The binder covers a target surface made of a loop and neighbouring helices, where hydrophobic side chains lie among polar and charged ones. The target is a reverse transcriptase Ty1/copia-type domain-containing protein from Austropuccinia psidii MF-1, and the binder is a nanobody, numbered sequentially along its chain. All structures here are models, and the binding effects estimated from them have not been tested experimentally.

Target sequence: MLGVKITHDKNFISLDQQHFIESLLKLYGMGKCKPVSTPLPPQAHMGPASEDELARFKELKISYRSAIGSINYLSTASRPDLSYAVSSLSQFLENPGINHWNNFLHVLKYLNGSQDVGLV

Starting nanobody: DVQLVESGGGSVQAGGSLRLSCAASGKTFDILLYGWFRQAPGKEREGVAAGLRHINRTYYADSVKGRFTVSLDNAENTVYLQMNSLKPEDTALYYCAALVRVRSLLVGEEDFDYWGQGTQVTVSS

The predicted pose of the binder on its target:
Amino acid sequence: MLGVKITHDKNFISLDQQHFIESLLKLYGMGKCKPVSTPLPPQAHMGPASEDELARFKELKISYRSAIGSINYLSTASRPDLSYAVSSLSQFLENPGINHWNNFLHVLKYLNGSQDVGLV
Amino acid sequence: DVQLVESGGGSVQAGGSLRLSCAASGKTFDILLYGWFRQAPGKEREGVAAGLRHINRTYYADSVKGRFTVSLDNAENTVYLQMNSLKPEDTALYYCAALVRVRSLLVGEEDFDYWGQGTQVTVSS
Repeated sequence: MLGVKITHDKNFISLDQQHFIESLLKLYGMGKCKPVSTPLPPQAHMGPASEDELARFKELKISYRSAIGSINYLSTASRPDLSYAVSSLSQFLENPGINHWNNFLHVLKYLNGSQDVGLV
Repeated sequence: DVQLVESGGGSVQAGGSLRLSCAASGKTFDILLYGWFRQAPGKEREGVAAGLRHINRTYYADSVKGRFTVSLDNAENTVYLQMNSLKPEDTALYYCAALVRVRSLLVGEEDFDYWGQGTQVTVSS
């Protein structure tokens, strides 16, 4: 029982990666999404957001930074296939638009279709 | 910003029960995990229980497993800690905490982003 007393003094719980991904999907309304086969769409609209795109995203009242942070964790921990998408989306942390948000949702659809990549 | 307010603390005899509540307000959309922590006099703060907000997955310290239960009401942005079969050792200031960003799958106290002020639980023999 020594490990119970001294392993990772500051750690409290161990999250399962599959449960974490499921939580993200449900948080962002993607719990029943149709999966896709790539992290980003083939011709992803990744340029700077227009005024309309900024306004439409702002109306959602969602933290873009928190959302990107979650998939950034996955990309560095177990899913290097997300690295390009995360790097691309991270360029817009200061001025995200609905176009960038839709690309983030695409990453979640990809995660839904590929959850087995890093489990074993 | 998120504000967390605990309630339901008080004094109870050993073997009794209490139900703590934690009401979350502000920008609560991004909360992924709620946690309950406690700090007894002269001791370090320790994790007691936790629950994922969007799936039915809960976690407990060995010292409270089988006696304490976490539940969530997402419509009211409230998390509960039902504490049964209370012991004098459970006497502590109990804190609610919320995590909005996962930095590691091994989650500790330092990973929680928002904290309440605490509610006192006193268990007498």

Every swap is in the binder. Each variant is built on and compared with the reference, the best design so far, which is initially the starting nanobody.

## Variant 1

Q: Binder His54 in CDR2 lies against target Lys26 and Leu27, and Ile55 against target His19, Glu22 and Lys26. What does p.His54Leu + p.Ile55Val do?

A: The predicted effect is positive, and this becomes the reference. Both new residues keep the same partners, while binder Leu52 reaches target His19 and binder Arg57 forms a salt bridge with target Asp16. Leucine may suit the hydrocarbon of target Lys26 and Leu27 better than histidine, though neither swap is tested alone.

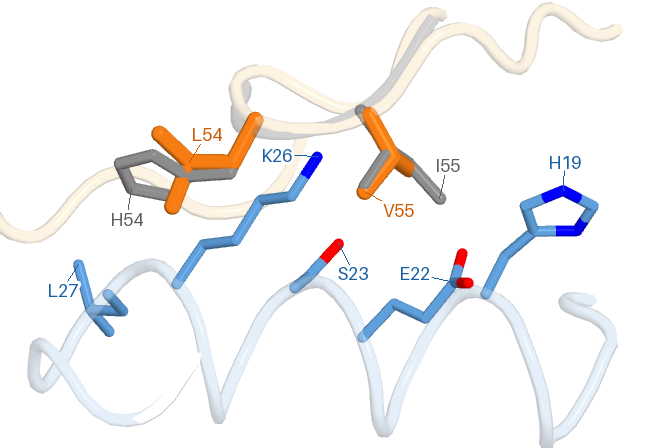
The p.His54Leu + p.Ile55Val swaps near target His19, Glu22, Lys26 and Leu27, with old side chains gray, new ones orange and target residues blue. Only one of the repeated predictions is pictured each time, with dashes for its possible hydrogen bonds; the text goes by what most predictions agree on, which may be fewer bonds.

## Variant 2

Q: In CDR3, binder Val102 touches target Phe20 and Tyr73, while Leu105 meets target Leu15, Gln17, Phe20 and Tyr73. How does p.Val102Leu + p.Leu105Phe fare?

A: By the model, it is about as likely to bind, so the reference stays. Leu102 gains a backbone hydrogen bond to target Ser70, and Phe105 trades packing with target Leu15 for Leu74. Losses elsewhere, including the Arg57 salt bridge, may offset the gains.

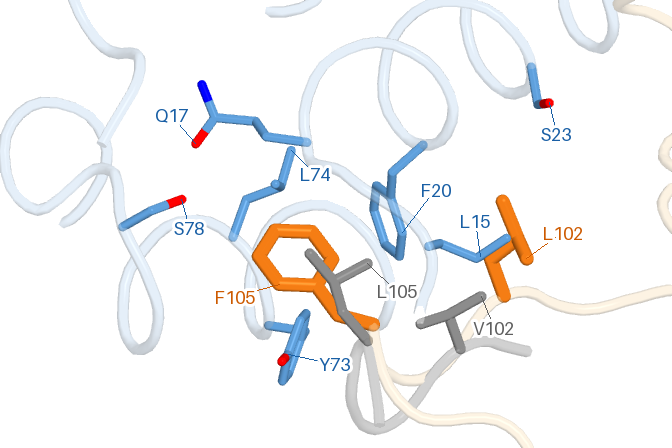
The p.Val102Leu + p.Leu105Phe swaps near target Leu15, Phe20, Tyr73 and Leu74.

## Variant 3

Q: Binder Leu32 in CDR1 contacts target Leu24 and Leu27. What happens when it changes alongside the previous pair, in p.Leu32Ile + p.Val102Leu + p.Leu105Phe?

A: This variant is more likely to bind, by the model, and all three swaps carry forward. Ile32 touches only target Leu27, binder Leu54 gains a backbone hydrogen bond to target Lys26, and the CDR3 contacts resemble those of variant 2. Only Ile32 separates the two variants, so it helps in this background, perhaps by letting the adjacent loops settle better.

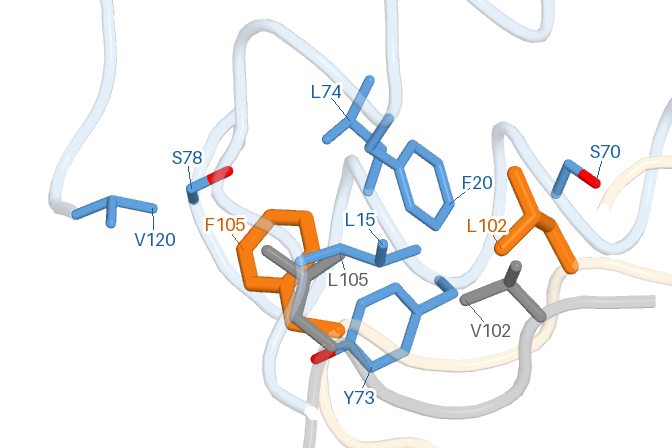
The p.Val102Leu and p.Leu105Phe swaps near target Phe20, Ser70, Tyr73 and Leu74.

## Variant 4

Q: Binder Leu52 rests on target Leu15 and His19, and Ser104 on target Tyr73. What follows from p.Leu52Phe + p.Ser104Ala?

A: The predicted effect is strongly negative, and the reference stands. Phe52 exchanges target His19 for Ser23, Ala104 keeps its partner, and binder Leu54 loses its hydrogen bond. The ring may crowd CDR2, although the missing serine hydroxyl could also matter.

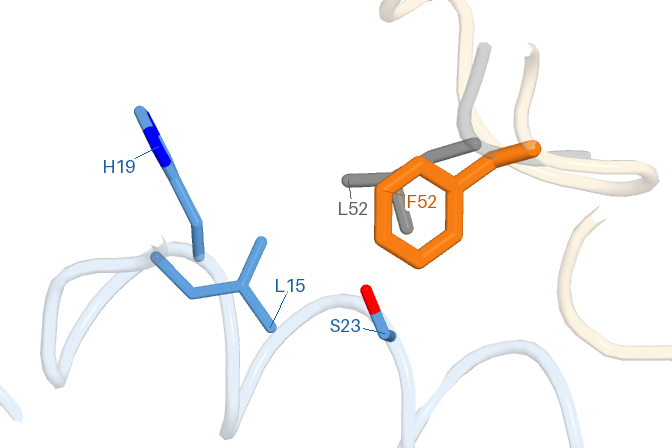
The p.Leu52Phe swap near target Leu15, His19 and Ser23.

## Variant 5

Q: Binder Leu102 touches target Phe20 and hydrogen-bonds to Ser70, while Val107 lies along target Ile13 and Leu15. What about p.Leu102Asn + p.Val107Ile?

A: Binding becomes much less likely in the model, so neither swap is kept. Asn102 loses the hydrogen bond, and Ile107 retains its backbone pairing but not its side-chain packing. A polar amide probably suits target Phe20 poorly, and isoleucine may not fit where valine did.

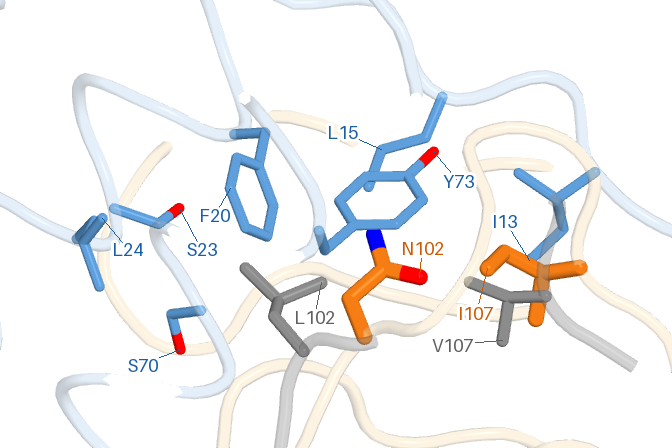
The p.Leu102Asn + p.Val107Ile swaps near target Ile13, Leu15, Phe20 and Ser70.

## Variant 6

Q: Binder Leu54 meets target Lys26 and Leu27, and Phe105 meets target Gln17, Phe20, Tyr73 and Leu74. What comes of restoring the starting residues with p.Leu54His + p.Phe105Leu?

A: The model makes this far less likely to bind than the reference, which remains. His54 lacks the hydrogen bond to target Lys26, and Leu105 touches target Leu15 but not Leu74. Binder Leu102 also loses its hydrogen bond, suggesting a looser fit in both loops.

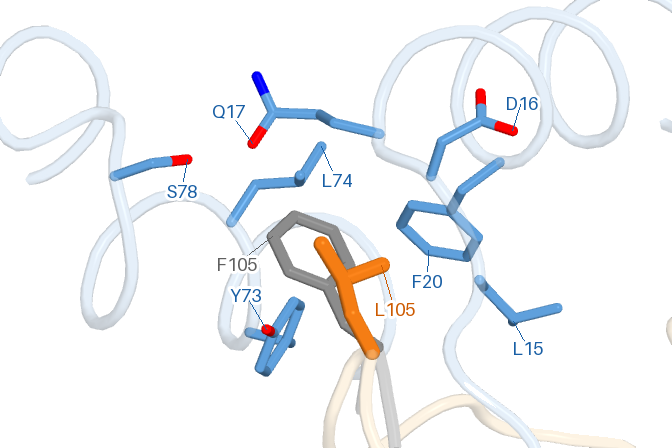
The p.Phe105Leu swap near target Leu15, Phe20, Tyr73 and Leu74.

## Variant 7

Q: Binder Phe29 only grazes target Leu27, as Arg103 does target Tyr73. What is the effect of p.Phe29Leu + p.Arg103Val?

A: The predicted effect is positive, making this the new reference. Leu29 remains peripheral, but Val103 settles against target Gly69. Binder Leu102 also reaches target Leu15, and binder Phe112 reaches target Ile13. Glycine leaves the helix surface exposed, which may suit compact valine better than flexible arginine, though the two swaps cannot be separated.

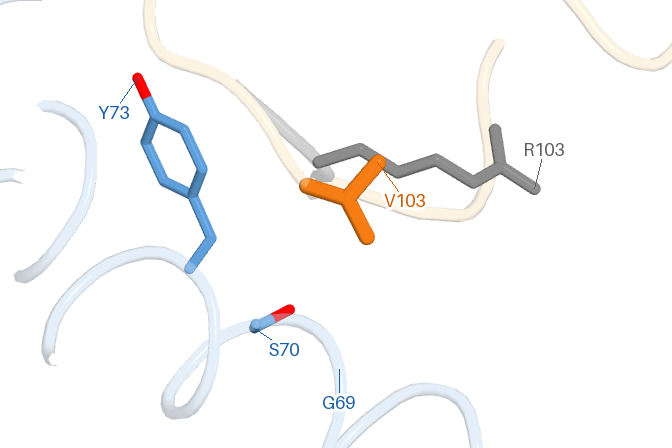
The p.Arg103Val swap near target Gly69, Ser70 and Tyr73.

## Variant 8

Q: Binder Ser104 sits against target Tyr73, and Glu109 brushes target Lys10. How does p.Ser104Gly + p.Glu109Ala compare?

A: It is less likely to bind, by the model, and is set aside. Gly104 only skims target Phe20 and Tyr73, Ala109 has no stable partner, and binder Val103 leaves target Gly69. Glycine may loosen CDR3, and removing glutamate may cost a weak attraction to the lysine.

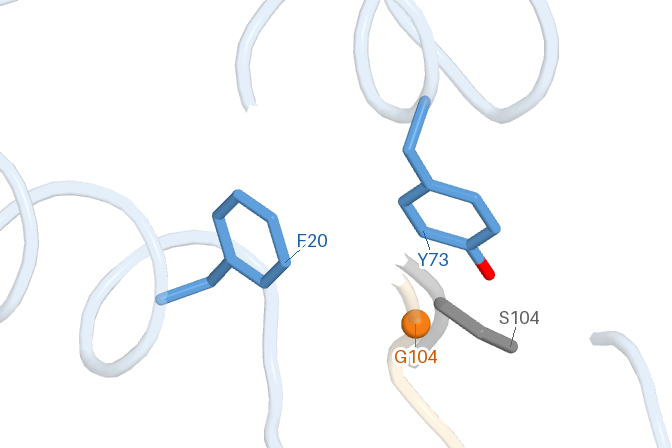
The p.Ser104Gly swap near target Phe20 and Tyr73.

## Variant 9

Q: Binder Leu52 contacts target Leu15, Val55 contacts target His19, Glu22 and Ser23, and Val103 contacts target Gly69. Where does p.Leu52Val + p.Val55Gly + p.Val103Ile lead?

A: The predicted effect is large and negative, leaving the reference unchanged. Val52 loses steady contact, and Gly55 and Ile103 make only glancing ones. The shortened CDR2 side chains probably leave gaps, while isoleucine may be too bulky to sit close to target Gly69.

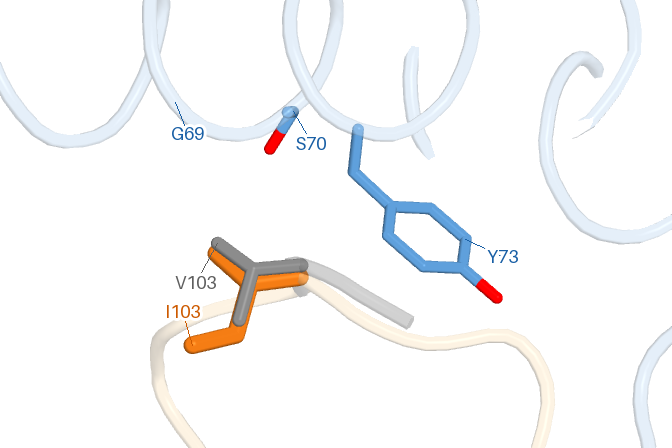
The p.Val103Ile swap near target Gly69, Ser70 and Tyr73.

## Variant 10

Q: Binder Arg57 touches target His19, Val103 touches target Gly69, and Phe105 lies by target Phe20, Tyr73 and Leu74. What does p.Arg57Tyr + p.Val103Glu + p.Phe105Leu do?

A: By the model, it is much less likely to bind, and it is dropped. The binder shifts position. Tyr57 hydrogen-bonds to the backbone of target Ser14, Glu103 stays by target Gly69, and Leu105 loses target Leu74. Binder Leu33 and Val107 both leave target Ile13, so lost hydrophobic packing may outweigh the new polar contacts.

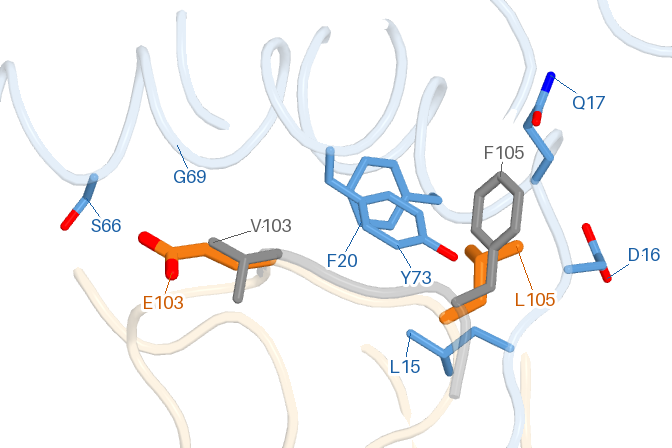
The p.Val103Glu and p.Phe105Leu swaps near target Leu15, Phe20, Gly69 and Tyr73.

## Variant 11

Q: Binder Leu33 rests against target Ile13, while Asp30 and Arg53 lightly touch target Leu27. What results from p.Asp30Ser + p.Leu33Arg + p.Arg53Lys?

A: The predicted effect is sharply negative, and the reference holds. The model cannot place this binder reliably, so its contacts are unknown. A charged arginine beside hydrophobic target Ile13 is a plausible cause, but is not isolated.

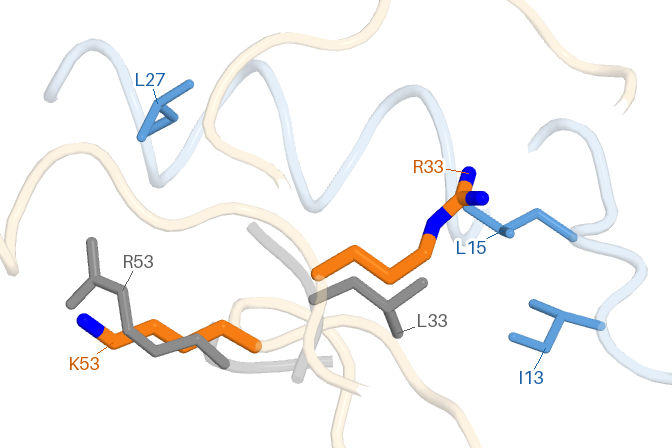
The p.Leu33Arg and p.Arg53Lys swaps near target Ile13, Leu15 and Leu27, with the variant overlaid on the reference pose.

## Variant 12

Q: Binder Ala50 adjoins target Phe12 and Ile13, and Arg57 adjoins target His19. How does p.Ala50Leu + p.Arg57Tyr fare?

A: This design is far less likely to bind, by the model, and goes no further. Leu50 loses target Phe12, while Tyr57 adds target Ile13 and Leu15. Binder Leu33 and Val55 give up contacts, suggesting that the added bulk displaces neighbours.

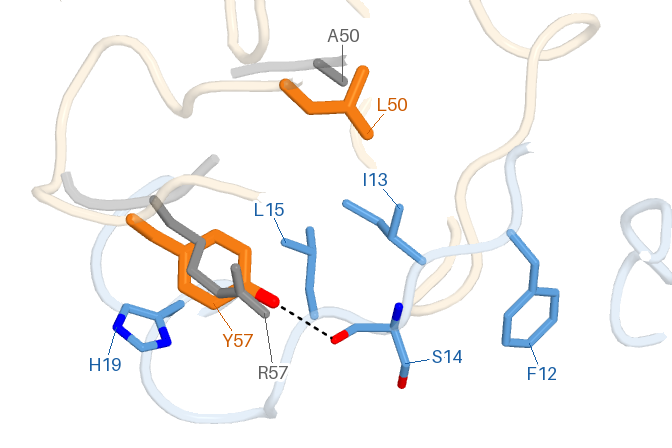
The p.Ala50Leu + p.Arg57Tyr swaps near target Phe12, Ile13, Leu15 and His19.

## Variant 13

Q: Binder Val55 meets target His19, Glu22 and Ser23, and Phe105 meets target Gln17, Phe20, Tyr73 and Leu74. What about p.Val55Ile + p.Phe105Leu?

A: The predicted effect is negative, so the reference is retained. Ile55 trades target Ser23 for Lys26. Leu105 touches target Leu15 but loses Gln17, Leu74 and the hydrogen bond to Tyr73. Leucine may fill this aromatic-lined site less well, though Ile55 could contribute.

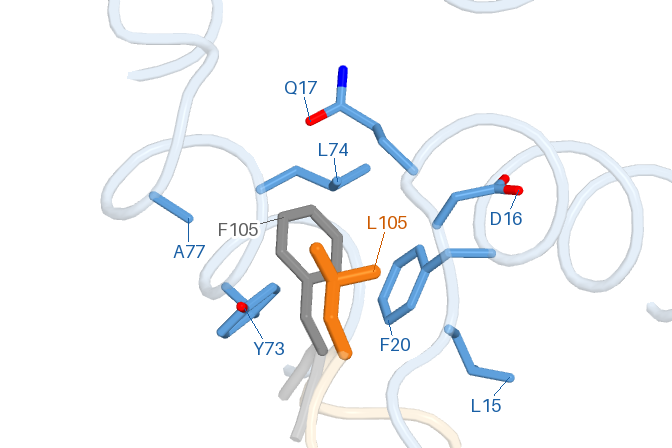
The p.Phe105Leu swap near target Gln17, Phe20, Tyr73 and Leu74.

## Variant 14

Q: Binder Leu52 touches target Leu15, Leu54 touches target Lys26 and Leu27, and Phe105 reaches target Gln17 and Leu74, among others. What follows from p.Leu52Phe + p.Leu54His + p.Phe105Leu?

A: The model rates binding much less likely, and nothing carries forward. Phe52 keeps target Leu15, but His54 loses target Leu27 and the hydrogen bond to Lys26, while Leu105 loses target Gln17 and Leu74. Thinner packing in both loops probably contributes.

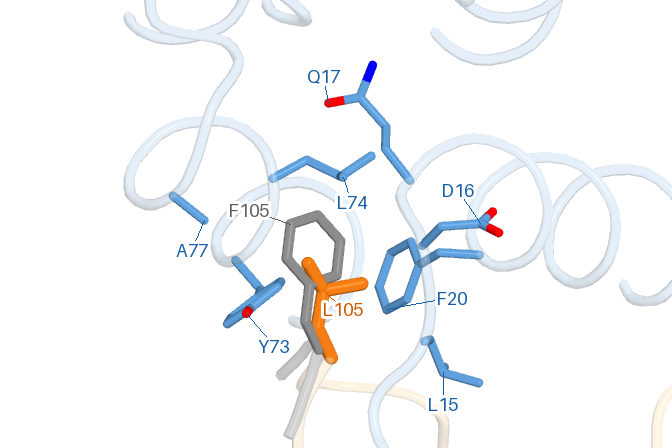
The p.Phe105Leu swap near target Leu15, Gln17, Phe20 and Leu74.

## Variant 15

Q: Binder Leu102 contacts target Leu15 and Phe20 and hydrogen-bonds to Ser70, while Val103 covers target Gly69. What does p.Leu102Val + p.Val103Pro do?

A: The predicted effect is strongly negative, and the reference stays. Val102 loses target Leu15 and the hydrogen bond, and Pro103 moves from target Gly69 to Leu15. Valine at 102 was tolerated earlier, so proline's constrained backbone may be reshaping the loop.

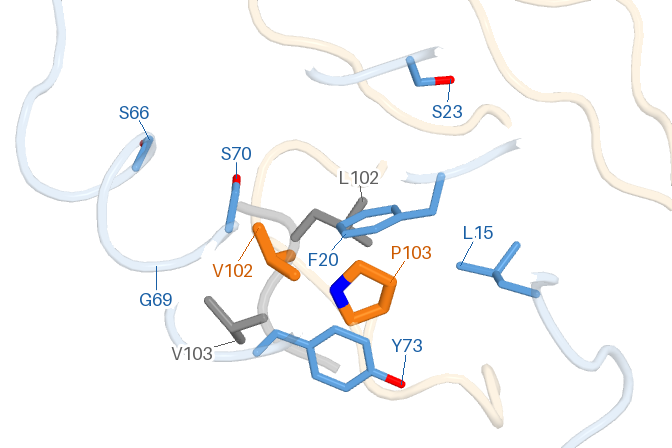
The p.Leu102Val + p.Val103Pro swaps near target Leu15, Phe20, Gly69 and Ser70.

## The resulting design

Variant 7 is the best overall. By the model, it is far more likely to bind than the starting nanobody, and its interface is predicted with confidence. It carries p.Phe29Leu + p.Leu32Ile + p.His54Leu + p.Ile55Val + p.Val102Leu + p.Arg103Val + p.Leu105Phe.

Final nanobody: DVQLVESGGGSVQAGGSLRLSCAASGKTLDIILYGWFRQAPGKEREGVAAGLRLVNRTYYADSVKGRFTVSLDNAENTVYLQMNSLKPEDTALYYCAALVRLVSFLVGEEDFDYWGQGTQVTVSS

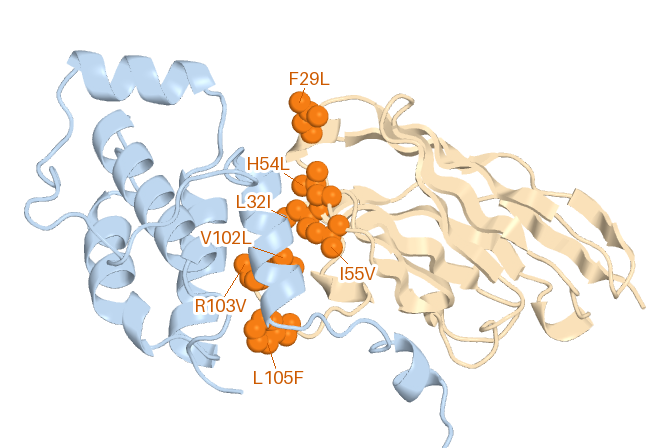
The whole final complex, with the target pale blue, the binder pale orange and side chains that differ from the start as orange spheres.

## What the target wants

The predictions favor closely fitted hydrophobic side chains, supported by backbone hydrogen bonds. In CDR3, that means binder Leu102 against target Leu15 and Phe20, compact Val103 over target Gly69, Ser104 beside target Tyr73, and aromatic Phe105 among target Phe20, Tyr73 and Leu74. The backbones of binder Phe105 and Val107 pair with target Leu15 and Ile13, respectively.

In CDR1 and CDR2, they favor aliphatic Ile32 and Leu54 at target Leu27, Leu33 and small Ala50 at target Ile13, Leu52 at target Leu15, and Val55 with Arg57 by target His19.

The predictions disfavor added bulk at binder positions 50, 52, 57 and 107, shorter side chains at 52 and 55, charge at 33 and 103, asparagine at 102, proline at 103, glycine at 104, and a return to His54 or Leu105. These swaps all come in combinations, so each individual warning is an inference.